# Editing a minibinder against nitrite reductase

The target is the large subunit of nitrite reductase (NAD(P)H) from Enterobacterales, possibly a single domain of it. The binder is a 72-residue miniprotein.

Target sequence: MRLVIIGNGMAATRLIASLTERAPGRFAITVIGDEPEHAYNRIQLSPVLGGEKQAATLRLQDDDWYHQRGVTVLRGEKAIAVDRVRREVHTRHQTLRWDELVFATGSQPFVPPIPGLEAPHVFTFRTLEDTRAILATDGPSVVLGGGVLGVEAAAALARNGDNVTLVHRGPWLMDQQLDQQAGLLLEEAAGGARRSLRTLHRDRSRGDRLRHVA

Starting binder: QELEDEIYVIRFDKNGSLEEAIDEVLEIVAEFLLKSHKSTIITINESDDDDDDDDGFIFYIYIYKLHNKKKR

In silico complex, binder last:
């Protein structure tokens, strides 16, 4: 039975492992990833941004892992169309037939509709390519988003010596306060940088980045 | 013969690490694929939801079974 997986990230890697352990030989698996990278641990992009880890250390599996499982991996290849009637996935280079199809491509970053966010110095933070692009720039940074990923990105940039302001959208930064444990870890990580992170009340209309939450 | 589309939606929110969330979500998907005898399209969406409750991850799993509507 032919299984095609679109997306070659953590989710795809976990699915392949589960299927090949539980029912070896049941599926002829092909996985397609548009990034040229091997599947990597996306959670560790913040340490790469902060200079704590090299991008190469994030790789989840090598080619032998897929070969031992009989899995075909197509990296740097984008699925451009799906034909449900013919049960085909089309890329620029080939057509793959499937009996089961899985999309595991992840989410698109949300970019709020604020004027100026189209500028070339505005980045999302989802991929190794994003991480490299951010690291190739200089100057003060503004991080939009106060969820865990936004806070981690701000802390990583601060550890890397950047001048960083965190702007976050929500009733409070992490609901008025960070979890006690998370807050202490964040301050310890940022304490080695030249500047500390500040908790900010989110206010799109004012953009006030300097208000402290006591 | 005509089968109804079955849309199976699993919302899986936060708790610990992204690795644990992925493991749980993909075990559900793997179990469905192992029980399926018919062509299926499964979409796994991770919500970009840093605006909600500040932690964790939300996944939506959409499962579509292909069917022939007009014959039966």
């Amino acid at each position: 039975m032919r299984l095609v997986i679109i997306g070659n990230g953590m989710a795809a890697t976990r699915l392949i492992a589960s299927l090949t352990e539980r029912a070896p030989g049941r599926f002829a698996i092909t996985v397609i990833g548009d990034e040229p990278e091997h599947a990597y641990n996306r959670i560790q992009l913040s340490p790469v941004l902060g200079g704590e880890k090299q991008a190469a250390t994030l790789r989840l599996q090598d080619d032998d892992w897929y070969h031992q499982r009989g899995v075909t991996v197509l990296r740097g290849e984008k699925a451009i169309a799906v034909d449900r009637v013919r049960r085909e996935v089309h890329t620029r280079h080939q057509t793959l037939r499937w009996d089961e199809l899985v999309f595991a491509t992840g989410s698109q970053p949300f970019v709020p509709p604020i004027p100026g966010l189209e500028a070339p110095h505005v980045f999302t933070f989802r991929t190794l390519e994003d991480t490299r692009a951010i690291l190739a720039t200089d100057g003060p940074s503004v991080v939009l988003g106060g969820g865990v990923l936004g806070v981690e990105a701000a802390a990583a940039l601060a550890r890397n010596g950047d001048n960083v302001t965190l702007v976050h959208r929500g009733p409070w930064l992490m609901d008025q306060q960070l979890d006690q444990q998370a807050g202490l870890l964040l301050e310890e990580a940022a304490g080695g940088a030249r500047r500390s992170l500040r908790t900010l009340h989110r206010d799109r209309s004012r953009g006030d980045r300097l208000r402290h939450v006591a | 013969q005509e089968l109804e589309d079955e849309i199976y939606v699993i919302r899986f929110d936060k708790n610990g690490s992204l690795e644990e969330a992925i493991d749980e979500v993909l075990e559900i998907v793997a179990e469905f694929l192992l029980k399926s005898h018919k062509s299926t399209i499964i979409t796994i969406n991770e919500s970009d939801d840093d605006d909600d409750d500040d932690d964790g991850f939300i996944f939506y799993i959409y499962i579509y079974k292909l069917h022939n509507k007009k014959k039966r």

All structures and binding outcomes described here are computed, not measured.

The binder's first helix lies against a target helix, with binder Ile22, Leu26, Val29, Ala30, Leu33 and Leu34 covering a surface that includes target Met10, Ala11, Leu15 and Leu19. Its second strand pairs, through the backbone of residues 40, 42 and 44, with target Leu101 and Phe103. Acidic binder side chains meet nearby target arginines.

Each mutant is built on and compared with the incumbent, the best design so far.

## Mutant 1

Problem: How do p.Ile42Val and p.Ile44Trp fare in the second strand?

Solution: The calculation disfavors them, and the starting design stays. The isoleucines form backbone hydrogen bonds with target Leu101 and Phe103, whereas the mutant has no reliable pose. A bulky tryptophan may disturb the pairing, but its effect cannot be separated from the valine's.

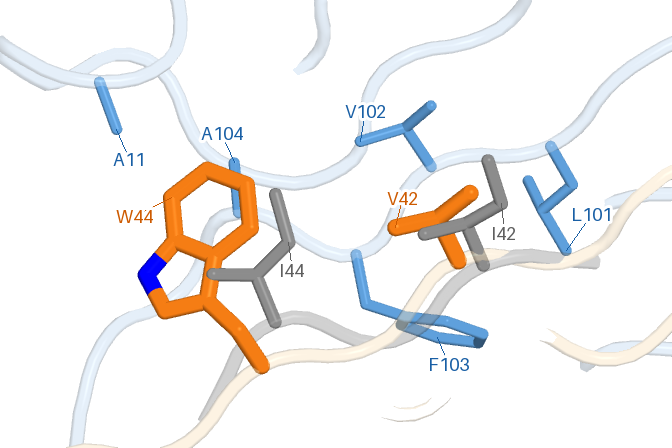
Binder p.Ile44Trp and p.Ile42Val near target Leu101, Val102 and Phe103, with old side chains gray, new ones orange and target residues blue. Here and below, any dashes link polar atoms that lie close in one sampled model; a bond that most other predictions lack is treated as absent in the text.

## Mutant 2

Problem: What follows from p.Asp23Glu in the helix, p.Ile42Ala in the strand and p.Asp55Ala in a loop?

Solution: Computed binding goes down sharply, and the edits are dropped. In the incumbent, Asp23 forms a salt bridge with target Arg14, Ile42 pairs with the target strand, and Asp55 has no steady partner. The mutant cannot be placed confidently. Alanine, small and a poor strand former, is a plausible but unproven cause.

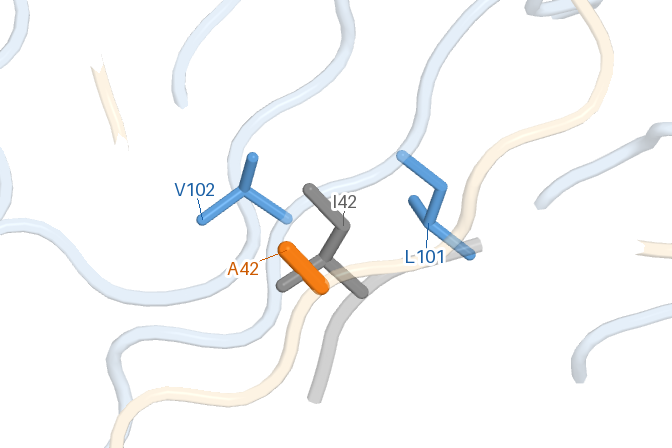
Binder p.Ile42Ala beside target Leu101 and Val102.

## Mutant 3

Problem: What is the effect of p.Glu31Tyr in the helix, p.Lys38Gln in the following loop and p.Ile41Asn in the strand?

Solution: This mutant is far less likely to bind, by the model, and is discarded. Binder Glu31 and Lys38 only graze the target, but Ile41 nestles among target Arg84, Trp98, Leu101 and Phe103. Polar asparagine probably suits that largely hydrophobic pocket poorly, though there is no dependable pose to check.

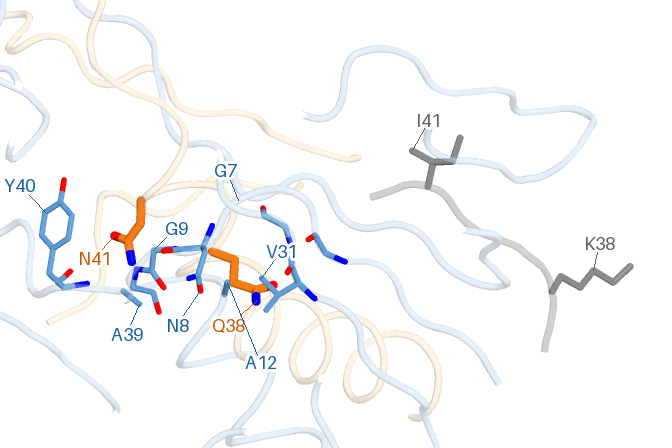
Binder p.Ile41Asn and p.Lys38Gln, overlaid on the earlier design's pose, with target residues including Ile5, Met10 and Val31.

## Mutant 4

Problem: How do the helix edits p.Glu27Ile and p.Leu34Lys combine with p.Ile44Glu in the strand?

Solution: The result is inferior by the score, so the incumbent stands. Binder Glu27 originally bonds with target Arg14, Ser18 and Arg22, Leu34 rests on target Leu19 and Arg22, and Ile44 pairs with target Phe103. Putting charges at hydrophobic positions may be costly, but the mutant's placement is uncertain.

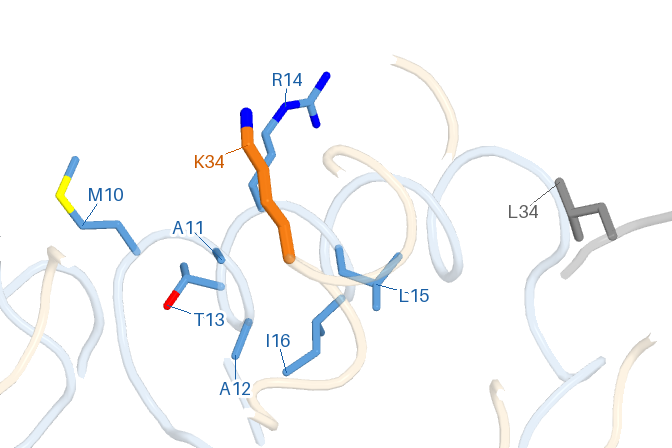
Binder p.Leu34Lys, overlaid on the earlier design's pose, with target Met10 through Ile16.

## Mutant 5

Problem: What happens with p.Ile22Tyr in the helix plus p.Thr43Glu and p.Ser47Ile in the strand?

Solution: Computed binding goes up, and all three edits are carried forward. In a shifted pose, Tyr22 keeps isoleucine's packing against target Met10 and Ala11, gives up target Arg14 and hydrogen-bonds to target Arg42. Glu43 lies against target Phe103 as threonine did, while Ile47 loses serine's faint touch on target Ser107. Tyrosine's combination of a packing ring and a polar tip may explain the gain, although it is not tested alone.

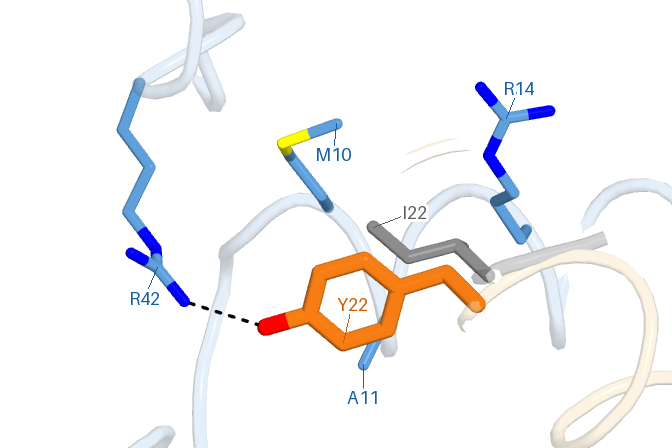
Binder p.Ile22Tyr among target Met10, Ala11, Arg14 and Arg42.

## Mutant 6

Problem: What does p.Glu46Asn do by itself in the second strand?

Solution: It is disfavored by the calculation, and Glu46 stays. Glutamate forms a salt bridge with target Arg42, while the shorter, neutral asparagine merely brushes target Ser107. The pose moves, and binder Tyr22 loses its bond to the same arginine. Glu46 thus appears to support a small polar network.

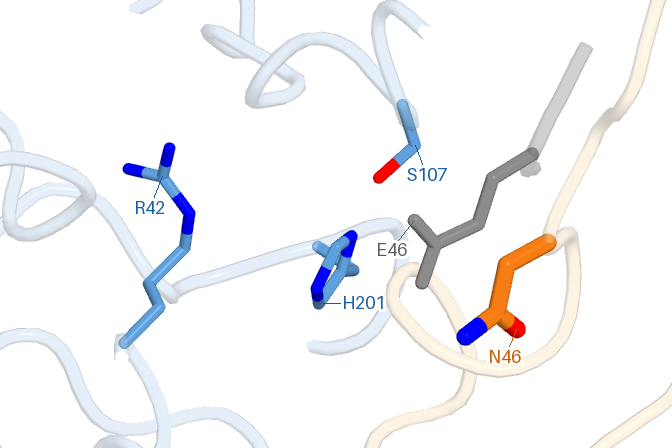
Binder p.Glu46Asn with target Arg42, Ser107 and His201.

## Mutant 7

Problem: How does p.Ser39Asn, in the loop just before the second strand, compare?

Solution: It is superior by the score and joins the incumbent. Like serine, Asn39 hydrogen-bonds to target Arg87, but it also packs against that residue and adds backbone pairing with target Asp99. The binder shifts, bringing its Leu66 against target Arg87. Asparagine readily adopts turn conformations and may help extend the strand pairing.

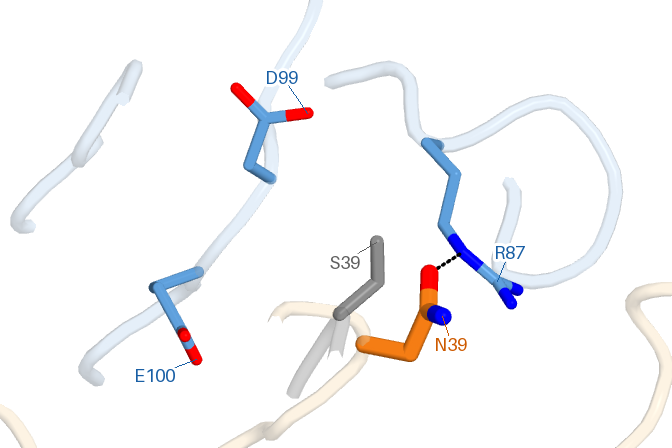
Binder p.Ser39Asn near target Arg87, Asp99 and Glu100.

## Mutant 8

Problem: What comes of p.Lys38Gly in that loop together with p.Asn45Glu in the strand?

Solution: The model makes this mutant more likely to bind, and both edits are kept. Lys38 leans on target Asp99, whereas Gly38 bonds through its backbone to target Glu100. Glu45 loses asparagine's marginal contact with target Arg211. Elsewhere, binder Leu3 meets target Val85, and binder Ser36 gains a backbone hydrogen bond to target Arg26. Glycine's flexibility may let the loop settle, though Glu45 could also contribute.

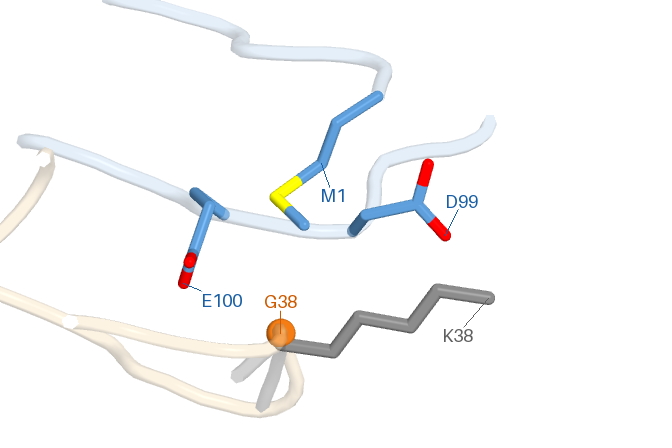
Binder p.Lys38Gly beside target Met1, Asp99 and Glu100.

## Mutant 9

Problem: Where do p.Leu18Phe in the helix and p.Asp49Gln and p.Asp50Glu in the acidic loop leave the design?

Solution: Computed binding is about unchanged, and none is adopted. Phe18 covers target Ile43 as leucine did. Gln49 now skims target Gly146 to Val148, and position 50 trades light contact there for a salt bridge with target Arg169. The shifted pose loses packing of binder Leu3 on target Val85 and binder Glu19 on target Ile43, perhaps offsetting the bridge.

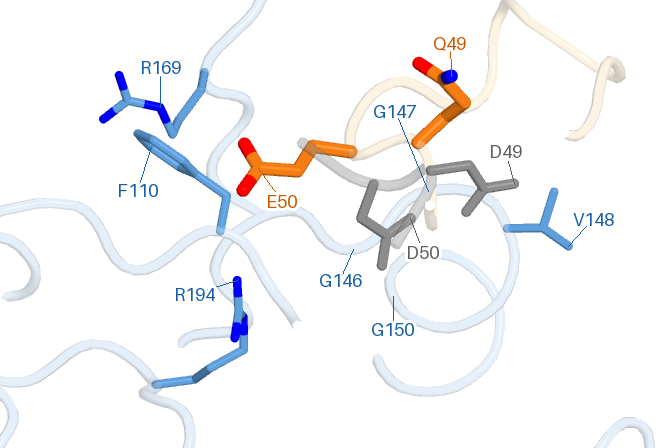
Binder p.Asp50Glu and p.Asp49Gln near target Gly146, Gly147, Val148 and Arg169.

## Mutant 10

Problem: What results from p.Leu26Ile in the helix and p.Asp48Gln at the strand's end?

Solution: The calculation has no clear preference, so the incumbent remains. Either isomer at 26 fits against target Ala11, Arg14 and Leu15. Gln48 gives up aspartate's salt bridge with target Arg126, and binder Glu27 loses its hydrogen bond to target Ser18, suggesting that neither link is essential.

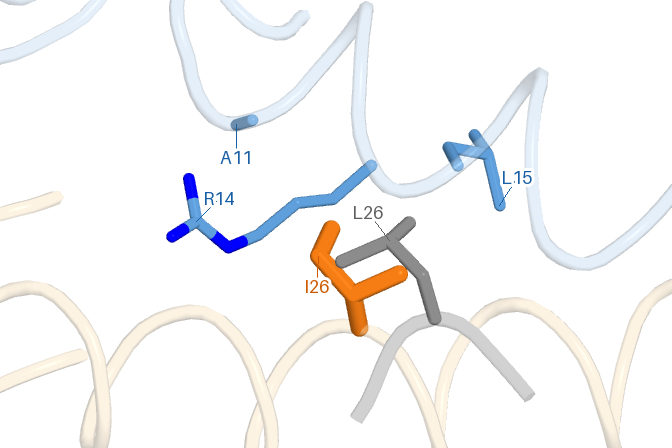
Binder p.Leu26Ile against target Ala11, Arg14 and Leu15.

## Mutant 11

Problem: How does the design respond to p.Leu33Phe in the helix, p.His37Asn in the loop and p.Ile42Tyr in the strand?

Solution: Computed binding goes down, and the mutant is set aside. Phe33 adds target Phe27 to leucine's contacts, Tyr42 keeps the strand pairing while reaching target Val102, and position 37 stays peripheral. Despite further gains elsewhere, binder Leu3, Val29 and Leu34 lose their packing on target Val85, Leu15 and Leu19, respectively. The larger rings may wedge neighboring residues away.

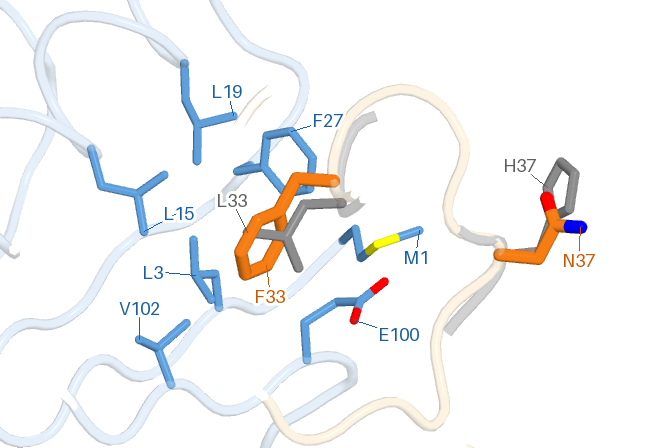
Binder p.Leu33Phe and p.His37Asn with target Leu15, Leu19, Phe27 and Glu100.

## Mutant 12

Problem: What does p.Glu27Val alone do in the helix?

Solution: The mutant is about level by the score, and Glu27 is retained. Glutamate bonds with target Ser18 and Arg22, which valine scarcely reaches. Binder Glu19 gains a hydrogen bond to target Asn41, while binder Leu33 loses target Leu3. Glutamate's polar links may be worth little because water competes for them.

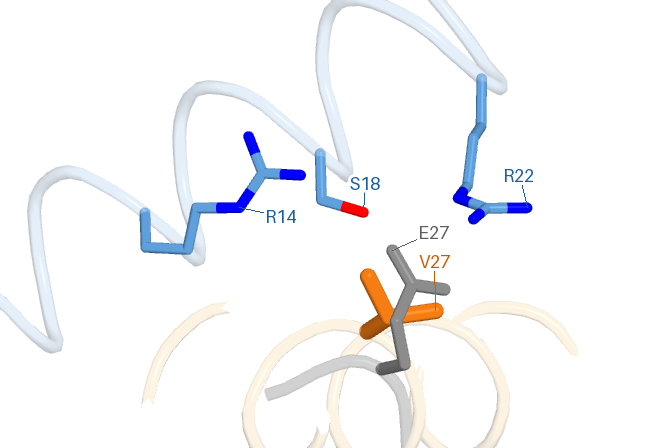
Binder p.Glu27Val near target Arg14, Ser18 and Arg22.

## Mutant 13

Problem: How do p.Gln1Met at the N-terminus, p.Leu33Ile in the helix and p.Asp49Gln in the acidic loop fare?

Solution: The calculation favors this mutant, which becomes the incumbent. Ile33 keeps target Leu15 and Leu19 but exchanges target Leu3, Glu100 and Val102 for Phe27. As the pose adjusts, binder Leu34 also reaches target Phe27, and binder Thr40 loses its hydrogen bonds to target Glu100. Positions 1 and 49 have no lasting contact before or after, so reseating of the helix is a likely, though not isolated, explanation.

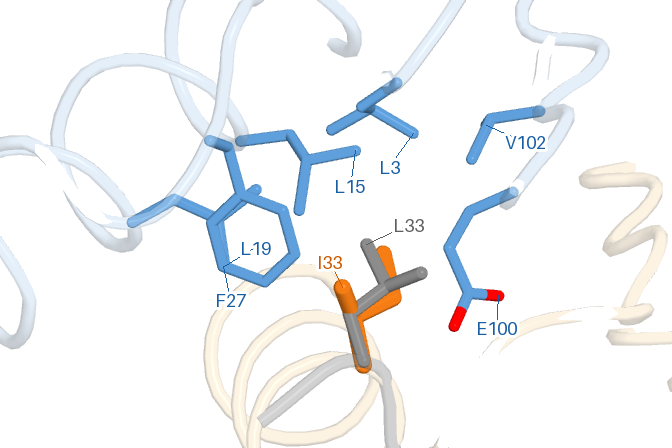
Binder p.Leu33Ile among target Leu3, Leu15, Leu19, Phe27 and Val102.

## Mutant 14

Problem: What is the effect of p.Arg72Gln at the C-terminus?

Solution: The mutant is about as likely to bind, by the model, and is not kept. The pose shifts, but neither side chain steadily engages the target, which may be why removing this charge matters little.

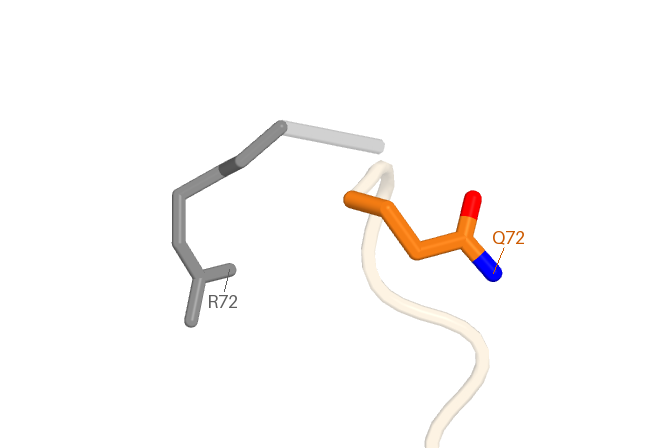
Binder p.Arg72Gln, with no target residue close enough to draw.

## Mutant 15

Problem: What happens when the helix edit p.Leu26Ile accompanies p.Thr40Ser in the strand?

Solution: Computed binding holds roughly steady, leaving the incumbent in place. Ile26 preserves leucine's contacts, and Ser40 keeps the pairing with target Leu101 while restoring hydrogen bonds to target Glu100. In the altered pose, binder Ile42 gains target Val102, but binder Glu27, Ala30 and Asp50 lose target Ser18, Leu19 and Arg169, respectively. These changes may cancel.

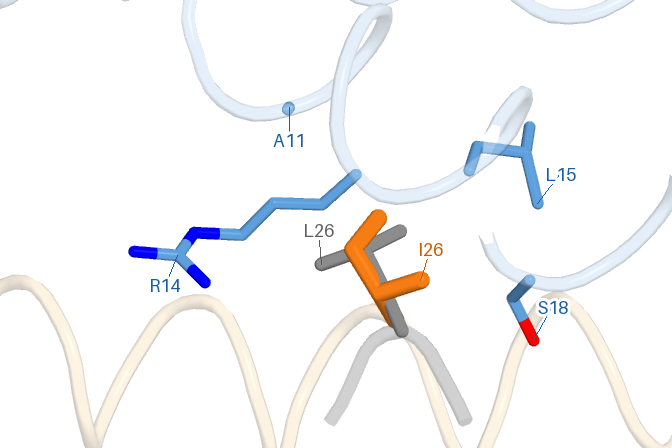
Binder p.Leu26Ile with target Ala11, Arg14, Leu15 and Ser18.

## Mutant 16

Problem: How does the loop edit p.Asp50Glu perform alone?

Solution: It roughly ties by the score, so Asp50 stays. Aspartate forms a salt bridge with target Arg169 but also sits near the like charge of target Asp203. Glutamate leaves both and only grazes target Gly146 and Gly147, plausibly shedding an attraction and a repulsion together.

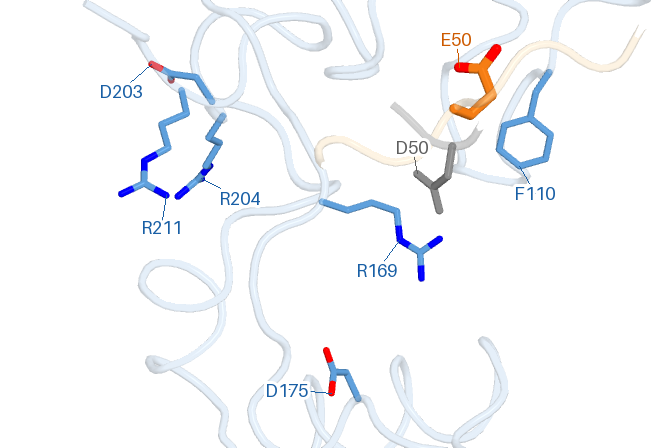
Binder p.Asp50Glu with target Arg169, Asp203 and Arg204.

## Mutant 17

Problem: What if p.Asp50Glu comes with another loop edit, p.His37Gly, and p.Tyr62Thr in the third strand?

Solution: The calculation rates both designs about equally, and the incumbent continues. Glu50 again leaves target Arg169 and Asp203, position 37 remains marginal, and position 62 has no stable target partner either way. New contacts of binder Thr40 with target Glu100 and binder Tyr60 with target Leu210 bring no evident net benefit.

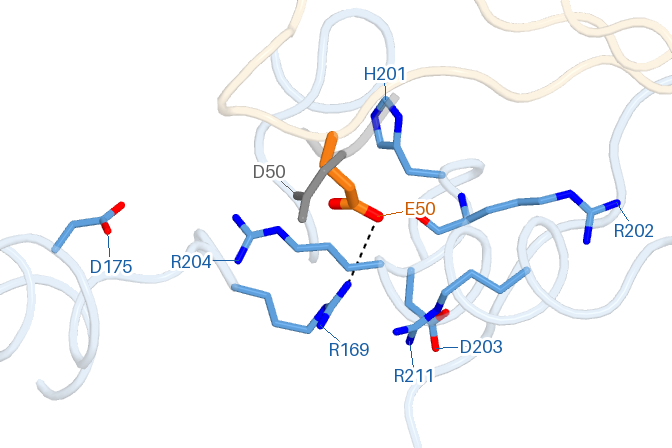
Binder p.Asp50Glu near target Arg169, His201 and Asp203.

## Mutant 18

Problem: What follows from p.Glu46Asp in the strand with the loop edits p.Asn39Gln and p.Asp54Glu?

Solution: This mutant is less likely to bind, by the model, and is rejected. Gln39 keeps its packing and backbone pairing but loses the hydrogen bond to target Arg87. Asp46 still bridges to target Arg42, trading packing on target Gly106 and Ser107 for a backbone hydrogen bond to the latter. Position 54 stays unengaged. With the pose shifted, binder Asp50 loses target Arg169, while binder Tyr64 meets target Leu210. Side-chain length at 39 or 46 may therefore matter even when the functional group is conserved.

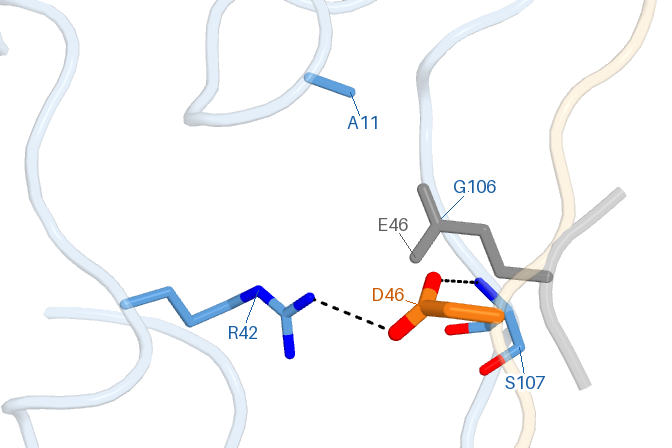
Binder p.Glu46Asp with target Ala11, Arg42, Gly106 and Ser107.

## What this target wants from a binder

The best design is mutant 13, far superior to the start by the score and with a confidently predicted interface. It carries p.Gln1Met, p.Ile22Tyr, p.Leu33Ile, p.Lys38Gly, p.Ser39Asn, p.Thr43Glu, p.Asn45Glu, p.Ser47Ile and p.Asp49Gln.

Final binder: MELEDEIYVIRFDKNGSLEEAYDEVLEIVAEFILKSHGNTIIEIEEIDQDDDDDDGFIFYIYIYKLHNKKKR

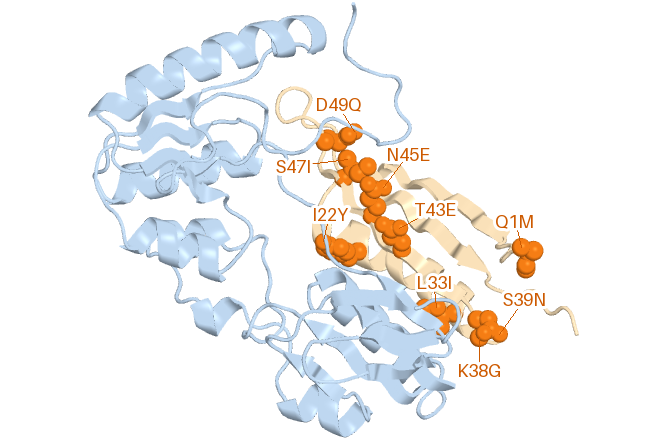
The final complex, with the target pale blue, the binder pale orange and side chains that differ from the start as orange spheres.

The predictions favor an aliphatic helix face over target Leu15, Leu19 and Phe27, with leucine or isoleucine at binder position 26, isoleucine at 33 and leucine at 34. They also favor a strand paired with target Leu101 and Phe103 that keeps isoleucines at 41, 42 and 44, as well as tyrosine at 22 and glycine at 38. These preferences are inferred from combined edits. Single edits give firmer support to glutamate at 46, facing target Arg42, and asparagine at 39, facing target Arg87 and Asp99.

Salt bridges from binder positions 27, 48 and 50 appear dispensable in the model. The predictions argue against replacing Glu46 with a short, neutral side chain and, more tentatively, against polar or charged replacements at 34, 41 and 44, smaller side chains at 42, and large aromatic rings at 33, 42 and 44.